An antibody that wants to grip this patch has a charge problem to solve. The surface is rich in arginines, so it is strongly positive, yet acidic side chains sit among them and small greasy spots lie in between. A good binder has to put negative charge opposite the arginines, keep positive charge for the acids, and still find somewhere to bury its aromatic rings.

The target is the META domain-containing protein from Leifsonia poae, and the binder is an antibody Fv with a heavy chain (HC) and a light chain (LC). Nothing here is measured: the structures are predicted, and the effect of each change is inferred from how a structure prediction model scores the interface. Residues are numbered sequentially along each chain as shown.

Target sequence: MPQGSVPGQVAFAQVDSVSSMPTNGSTVGPGLLVRGRSFVIEGGCVGPSGGRFRLTTAEVSSAPRTLTEGELACGQAVRDQTSGVSDFSGPVQLAFISTDGIELGWLRVIQEPAG

Starting binder: VH: QVQLQQSGADLVRPGASVKLSCTASGFTITDHNIHWVKQRPEQGLEWIGRIFVFHGTTKYAPKFQDKATLTADTSSNTAYLQLSSLTSEDTAVYYCGRDDAFDSWGQGTTLTVSS VL: DIVMTQSQKLMSTSVGDRVSITCKASQIINNYLAWYQQKPGQSPKPLIYLASNRFTGVPDRFTGSGSGTDFTLTINNVQSDDLADYFCLQSLDYPYTFGAGTKLELK

In silico complex, binder last:
């Protein structure tokens, strides 16, 4: 489990389904996604199989829309989705949407700063 | 204002194919996901699938995997639902909707399949 | 598939009443639940997203609540314009699935 945010982080999500206080949470930011730039989703999990995740817009007072989705296979140190190009500028939220195969996991979205 | 305008009612014979359209105004479909649903009085609303227009990728409900094909034409700002090998079970009203929250719905297209 | 159950098919009410329409998921869907209003011959109108957030323009007498598997749409001070069908949608997992709907009618 990473401790705190990293440079270029625009979203973070974590799940702990085996502790006495299970959690499935996400953090928007601290950065904003920038349209037209590539970004990476990275993470890892421990568990019998894995799960699914979703990246959405997170603008205040607006319904979210899905920007991308993917799967995470447990038993690997880091699992990246191939870098994509964003179709959106603004805050985004990353969430685990299928966690049955995850005991402990995390994901984050990283985008390079403007050049 | 955001609007989805669907093609008009259609009467077709069994075994034929049809292509229903959903044209957006007030927004660019490339920046959004377009979903399709089928509504029948006895079976209610059924989700057919969606297209992530920016990526061109699709997801279908299993029962529609061999029935429906979703496409989009960004130059005309239009999404399409093609239905093949039509039967009386395909008689329904078909809606398009914007993004996962369906924050905008088309007016619906009535399809009647009759011998 | 996640089954969405609206056990009340028909509810009779009077103007000014408070009504609650329920929707139950067959498995945990967290807060990935939306509510829609549909009148005869019309397309659905969006009311609530993510269980409890009103879409822009929806009166504050419409309130969504719940998480996990049990969800409620509450209409306070029912107006004659609120007489319609109401249905829920889960968007956690594919295929997305709808409740069968609850018709609200005047006594």

In the starting model, HC D31 forms a salt bridge with target R35, while HC N33 and HC D100 hydrogen-bond to T66. On the light chain, D93 forms a salt bridge with R52, Y94 hydrogen-bonds to E69, and the backbones of S91 and L92 both hydrogen-bond to R54. Y49, L50 and F55 cover the target's S62-A63-P64 stretch. This is the first parent. Each mutant is compared with the current parent, and replaces it only if it is predicted to be better.

Would you expect LC L92->Y, in the third light-chain loop, to help this binder engage the target? No, it should hinder engagement, and by a large margin. In the parent, L92 packs against target I97 and its backbone hydrogen-bonds to R54. With tyrosine there, the model no longer settles on a trustworthy arrangement, so the new contacts can't be read. Perhaps the larger, more polar side chain is poorly accommodated here. The parent stays.

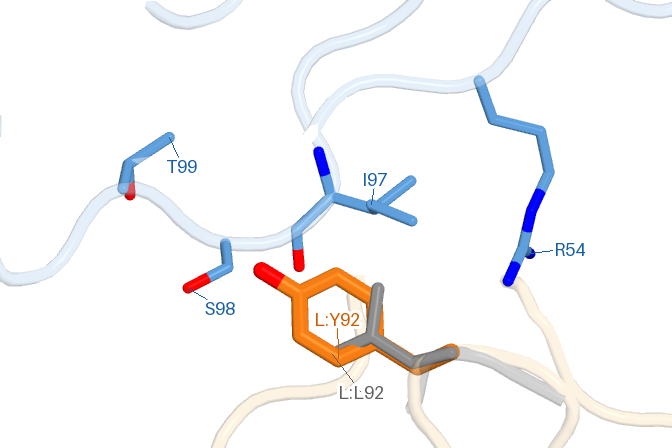
LC L92->Y laid onto the earlier pose, with the old side chain in gray, the new one in orange and target residues R54, I97, S98 and T99 in blue. Throughout, dashed lines are the polar contacts of just the one model drawn; some don't hold up in repeat predictions, and the text doesn't count them.

I was wondering whether the LC D93->H change makes this a weaker binder of the target. Yes, a much weaker one, by prediction. D93 sits next door in the same loop, where its negative charge pairs with the positive charge of target R52. Histidine is usually neutral or partly positive, so it can't replace that attraction, which probably explains much of the drop. The predicted pose is again unreliable, and the parent is kept.

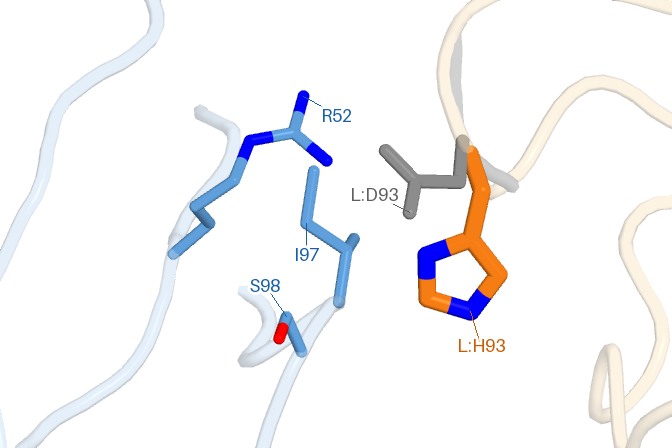
LC D93->H laid onto the earlier pose, near target residues R52, I97 and S98.

Consider LC Y94->K, one position further along. Does it raise, lower, or preserve binding to the target? It lowers it sharply, according to the model. Y94 both packs on target E69 and hydrogen-bonds to it. Lysine might look attractive opposite an acid, but it has no aromatic ring, and losing that ring is a plausible cause. No dependable pose emerges to show what lysine does instead. The parent is unchanged.

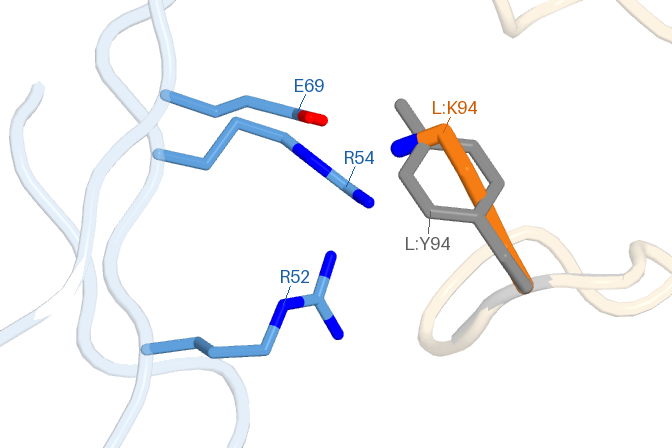
LC Y94->K laid onto the earlier pose, near target residues R52, R54 and E69.

What happens to affinity for the target when HC D100->P and LC Y32->V are introduced together? Predicted affinity falls a long way. HC D100, in the third heavy-chain loop, hydrogen-bonds to T66, and LC Y32, in the first light-chain loop, packs on I97. Proline has no side-chain group to hydrogen-bond with, and valine gives up an aromatic ring. Either loss could matter, but the pair can't be separated and the pose isn't reliable. The parent remains.

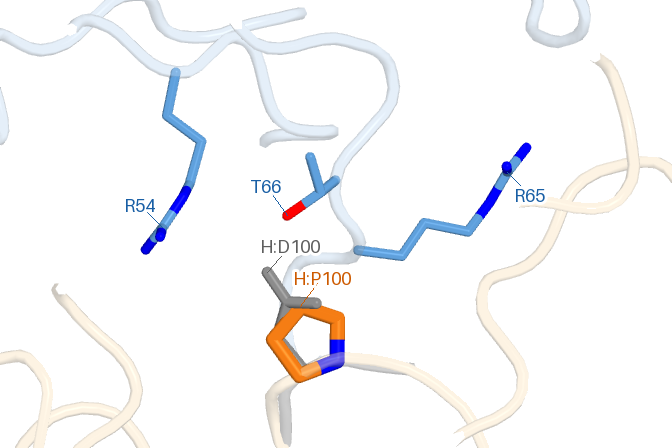
HC D100->P laid onto the earlier pose, near target residues R54, R65 and T66.

Does LC S91->D help or hurt? It helps, the model predicts, by a clear margin. The backbone hydrogen bond from position 91 to target R54 is there before and after, and the new side chain makes no listed contact of its own. Elsewhere, HC D31 trades its salt bridge with R35 for contacts with S86, and HC F54 no longer packs on D87. These shifts don't really explain the gain. A negative charge in an arginine-rich neighborhood may be favorable at a distance, but that is only an inference. This mutant becomes the parent, so D91 carries forward.

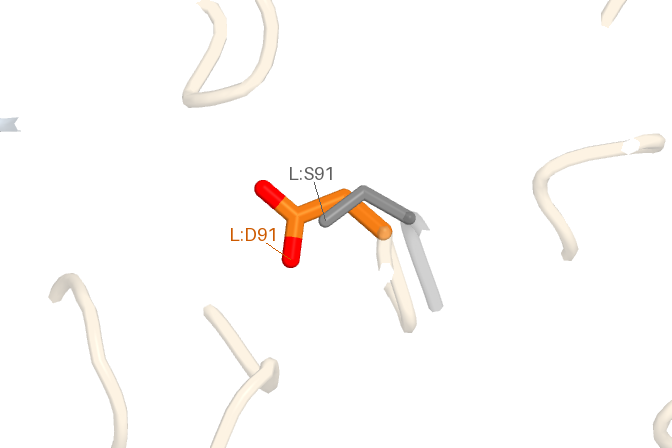
LC S91->D, where no target residue is close enough to be drawn.

I would appreciate it if you could let me know whether LC D93->S tends to improve or spoil binding to the target. It tends to spoil it, with a clear predicted loss. In the parent, D93 still holds its salt bridge with target R52. Serine is small and uncharged, and it finds no lasting contact with the target. The missing negative charge is the likely reason. D93 stays in the parent.

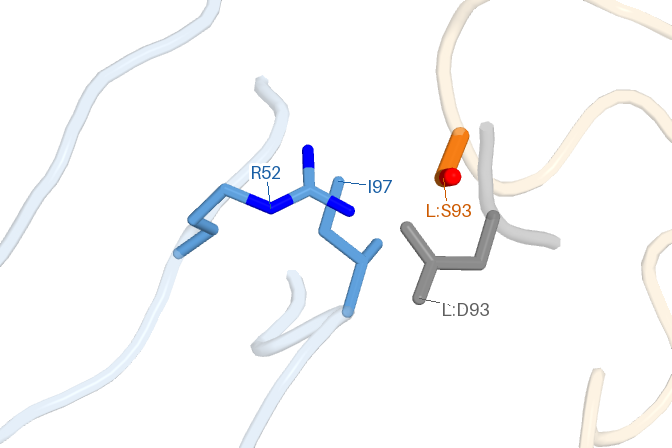
LC D93->S, near target residues R52 and I97.

Would you expect LC Y49->D plus LC Y94->L to help this binder engage the target? No, the pair should hinder engagement severely. Y49, a framework residue, packs across target S62, A63 and P64. Y94 packs on R52 and E69 and hydrogen-bonds to E69. The double change removes both aromatic rings, a reasonable suspect, though nothing here says which loss costs more. The model offers no firm pose for the new side chains. The parent holds.

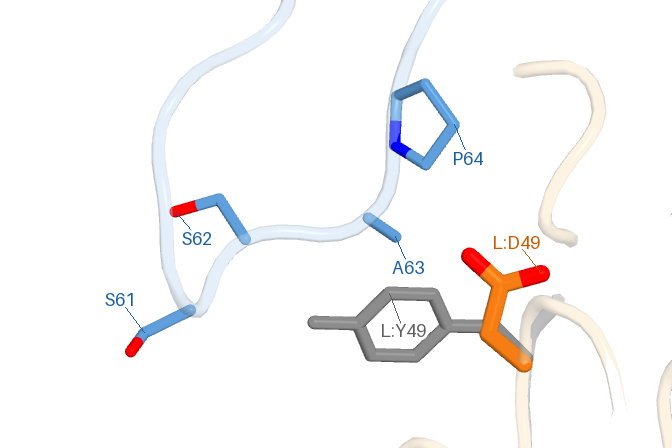
LC Y49->D laid onto the earlier pose, near target residues S61, S62, A63 and P64.

I was wondering whether HC R50->N with LC Y96->L makes this a weaker binder of the target. Yes, far weaker, on the model's reckoning. HC R50, in the second heavy-chain loop, forms a salt bridge with target E69, and LC Y96 hydrogen-bonds to R54. Asparagine carries no charge and leucine can't hydrogen-bond through its side chain, so both polar links are probably lost. The result can't be pinned on either one, and the new pose is uncertain. The parent is retained.

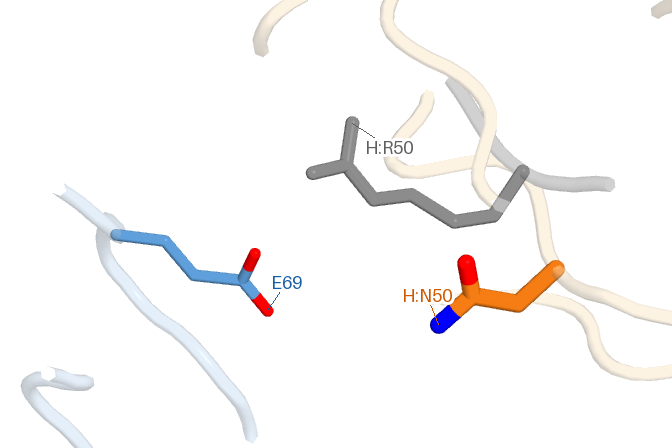
HC R50->N, near target residue E69.

Consider HC F54->M together with LC D93->W. Do they raise, lower, or preserve binding to the target? They lower it, and the predicted drop is large. HC F54, in the second heavy-chain loop, packs on target G84 and S86, while LC D93 keeps its salt bridge with R52. Tryptophan is big and aromatic but has no negative charge to offer R52, which may well contribute. The part played by methionine can't be isolated, and no solid pose is available. The parent carries on as before.

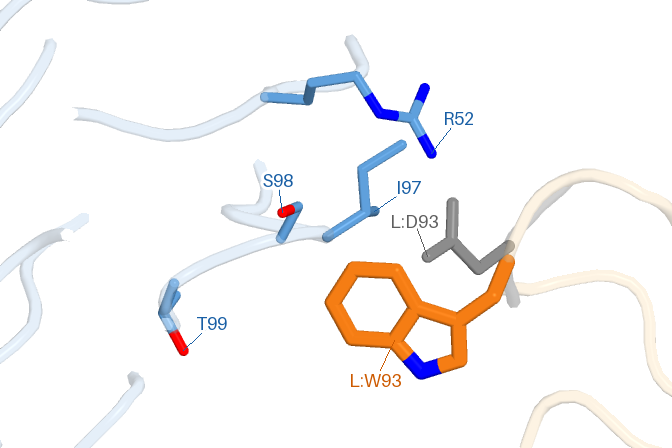
LC D93->W laid onto the earlier pose, near target residues R52, I97, S98 and T99.

What happens to affinity for the target when HC F54->N and LC Y96->L are introduced into the binder? Predicted affinity falls steeply. F54 packs on target G84 and S86, and Y96 hydrogen-bonds to R54. Asparagine swaps a greasy ring for a small polar group, while leucine drops the hydroxyl. Both look like plausible losses, but they arrive together, and the model can't place the new side chains with confidence. Neither change is kept.

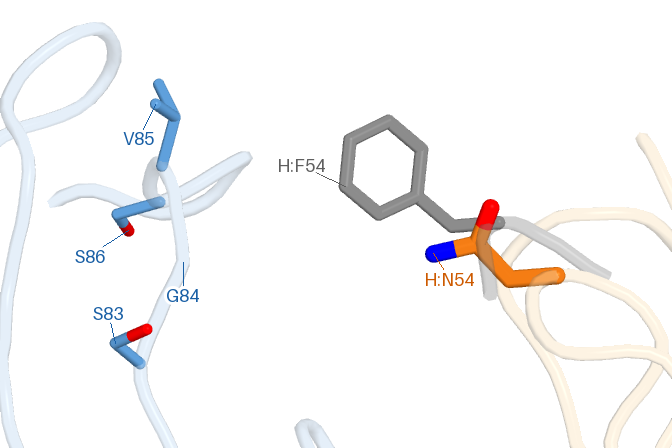
HC F54->N, near target residues S83, G84, V85 and S86.

Do HC F52->R and LC D91->E, taken together, help or hurt? They help, with a clear predicted gain. HC F52 packs on target L67, whereas arginine forms a salt bridge with E69, a sensible match of opposite charges. At LC 91, the backbone hydrogen bond to R54 persists. HC D31 leaves S86 and regains its salt bridge with R35, HC T30 hydrogen-bonds to R35, and HC F54 packs there too. The two changes aren't tested apart, so the credit is shared. Both R52 and E91 enter the parent.

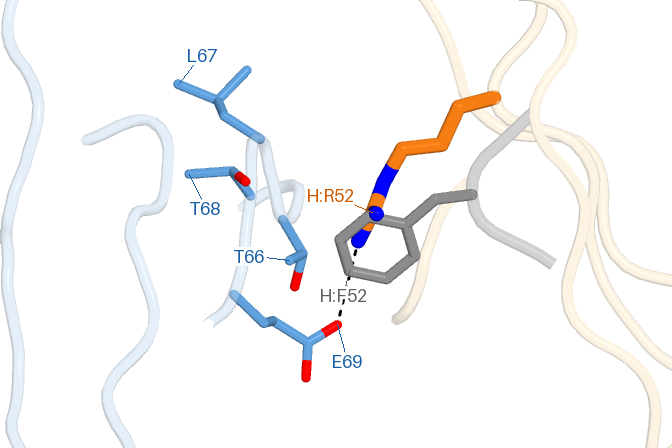
HC F52->R, near target residues T66, L67, T68 and E69.

I would appreciate it if you could let me know whether LC E91->D with LC L92->Y tends to improve or spoil binding to the target. The pair tends to spoil it, and the predicted loss is clear. D91 keeps the backbone hydrogen bond to target R54. L92 had a backbone hydrogen bond to R54 as well, but Y92 instead packs on I97 and uses its side chain to hydrogen-bond to the I97 backbone. Losing that second link to R54 may outweigh the new contacts, though the shorter acid at 91 could also be involved. E91 and L92 stay.

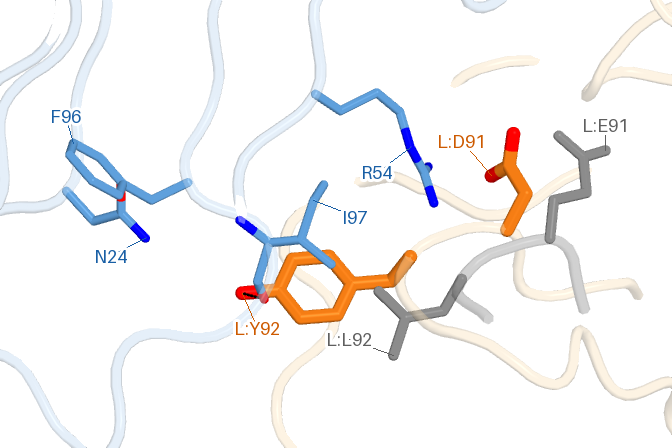
LC E91->D and LC L92->Y, near target residues N24, R54, F96 and I97.

Would you expect HC R52->I plus LC L92->Y to help this binder engage the target? Yes, the pair should help, by a clear predicted margin. R52 gives up its salt bridge with target E69, and isoleucine only grazes T66, L67 and D87. Y92 keeps the backbone hydrogen bond to R54. HC D100 now packs on R65 and hydrogen-bonds to the T66 backbone, and LC Y49 reaches the S61 backbone. In exchange, HC T30 loses R35, LC Y32 loses I97 and LC Y49 loses P64. The contacts don't say which change matters more. The new parent carries I52 and Y92, along with E91.

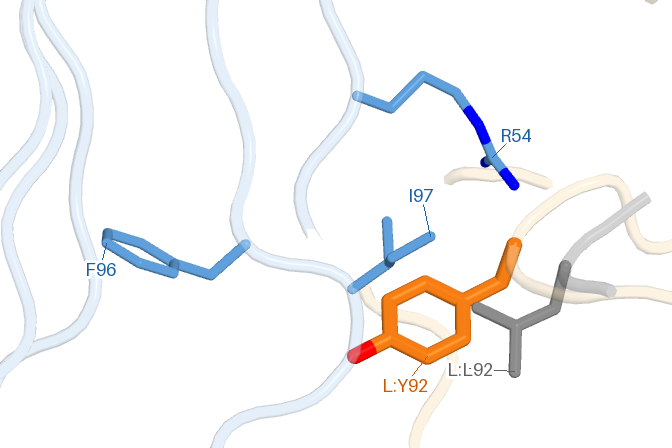
LC L92->Y, near target residues R54, F96 and I97.

I was wondering whether HC D100->S makes this a weaker binder of the target. Yes, much weaker, by prediction. In the parent, D100 packs on target R65 and T66 and hydrogen-bonds to both the side chain and the backbone of T66. Serine is left with little more than a glancing contact with P64. It is shorter and has no negative charge to set beside R65, which probably accounts for much of the loss. D100 stays.

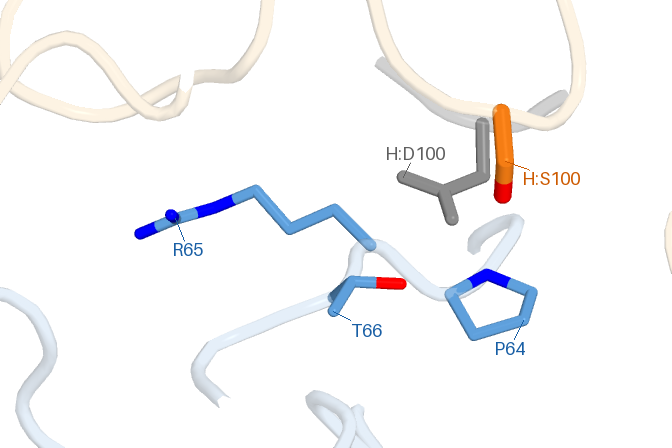
HC D100->S, near target residues P64, R65 and T66.

Consider LC Y92->F. Does it raise, lower, or preserve binding to the target? It preserves it, as far as the model can tell. The only difference is the hydroxyl. The hydrogen bond to target R54 comes from the binder's backbone, so it survives, and the phenylalanine ring also packs on I97. The hydroxyl seems to be dispensable here. With no predicted gain, Y92 remains in the parent.

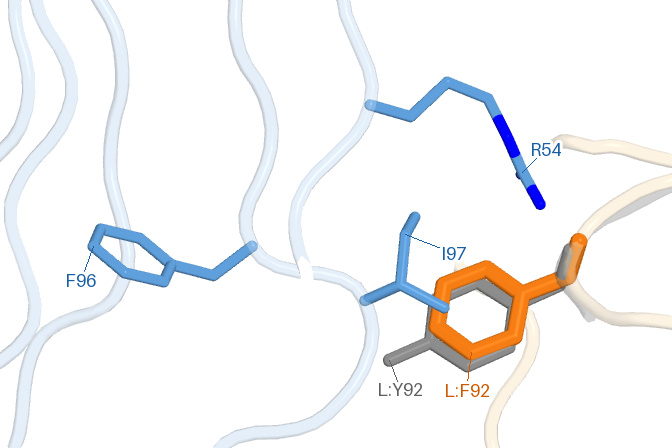
LC Y92->F, near target residues R54, F96 and I97.

That parent is the overall best. It differs from the start by HC F52->I, LC S91->E and LC L92->Y, and is predicted to bind far better.

Final binder: VH: QVQLQQSGADLVRPGASVKLSCTASGFTITDHNIHWVKQRPEQGLEWIGRIIVFHGTTKYAPKFQDKATLTADTSSNTAYLQLSSLTSEDTAVYYCGRDDAFDSWGQGTTLTVSS VL: DIVMTQSQKLMSTSVGDRVSITCKASQIINNYLAWYQQKPGQSPKPLIYLASNRFTGVPDRFTGSGSGTDFTLTINNVQSDDLADYFCLQEYDYPYTFGAGTKLELK

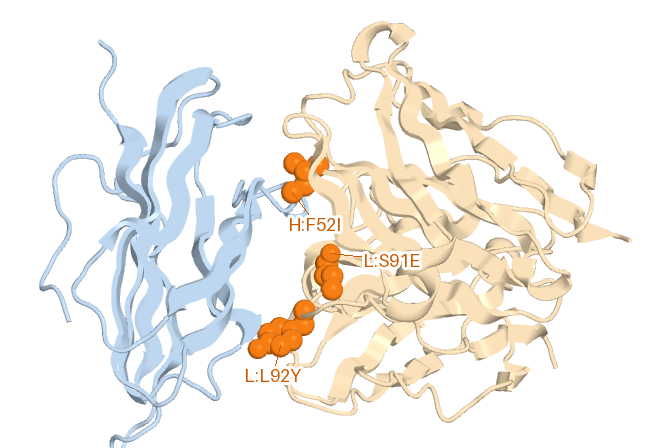
The whole final complex, with the target in pale blue, the binder in pale orange and the side chains that differ from the start as orange spheres.

So what does this target want from a binder? Above all, the predictions favor negative charge facing its arginines. LC D93 is the clearest case: it pairs with target R52, and histidine, serine and tryptophan all do worse there, although tryptophan was tested alongside another change. HC D100 should also stay acidic beside R65 and T66, since serine alone is costly and proline fails as part of a pair. At LC 91, aspartate beats serine, and glutamate sits in the best design, but its edge over aspartate was never tested alone.

Target E69 wants a different partner. LC Y94 serves it with an aromatic ring and a hydrogen bond, and lysine is a poor substitute. HC R50 offers it a salt bridge, which is worth keeping, though its loss was only tested in a pair. Aromatic side chains at LC Y49, HC F54 and LC Y96 also look worth keeping, with the same caution.

Two positions depend on their surroundings. LC 92 accepts tyrosine or phenylalanine in the final design, yet tyrosine does badly in the starting one, so keep the backbone link to R54 and retest when neighbors change. HC 52 appears in improved designs as both arginine and isoleucine, always with a second change, so no firm rule follows. What the predictions advise against is stripping charge from D93 or D100, or giving up the ring at Y94.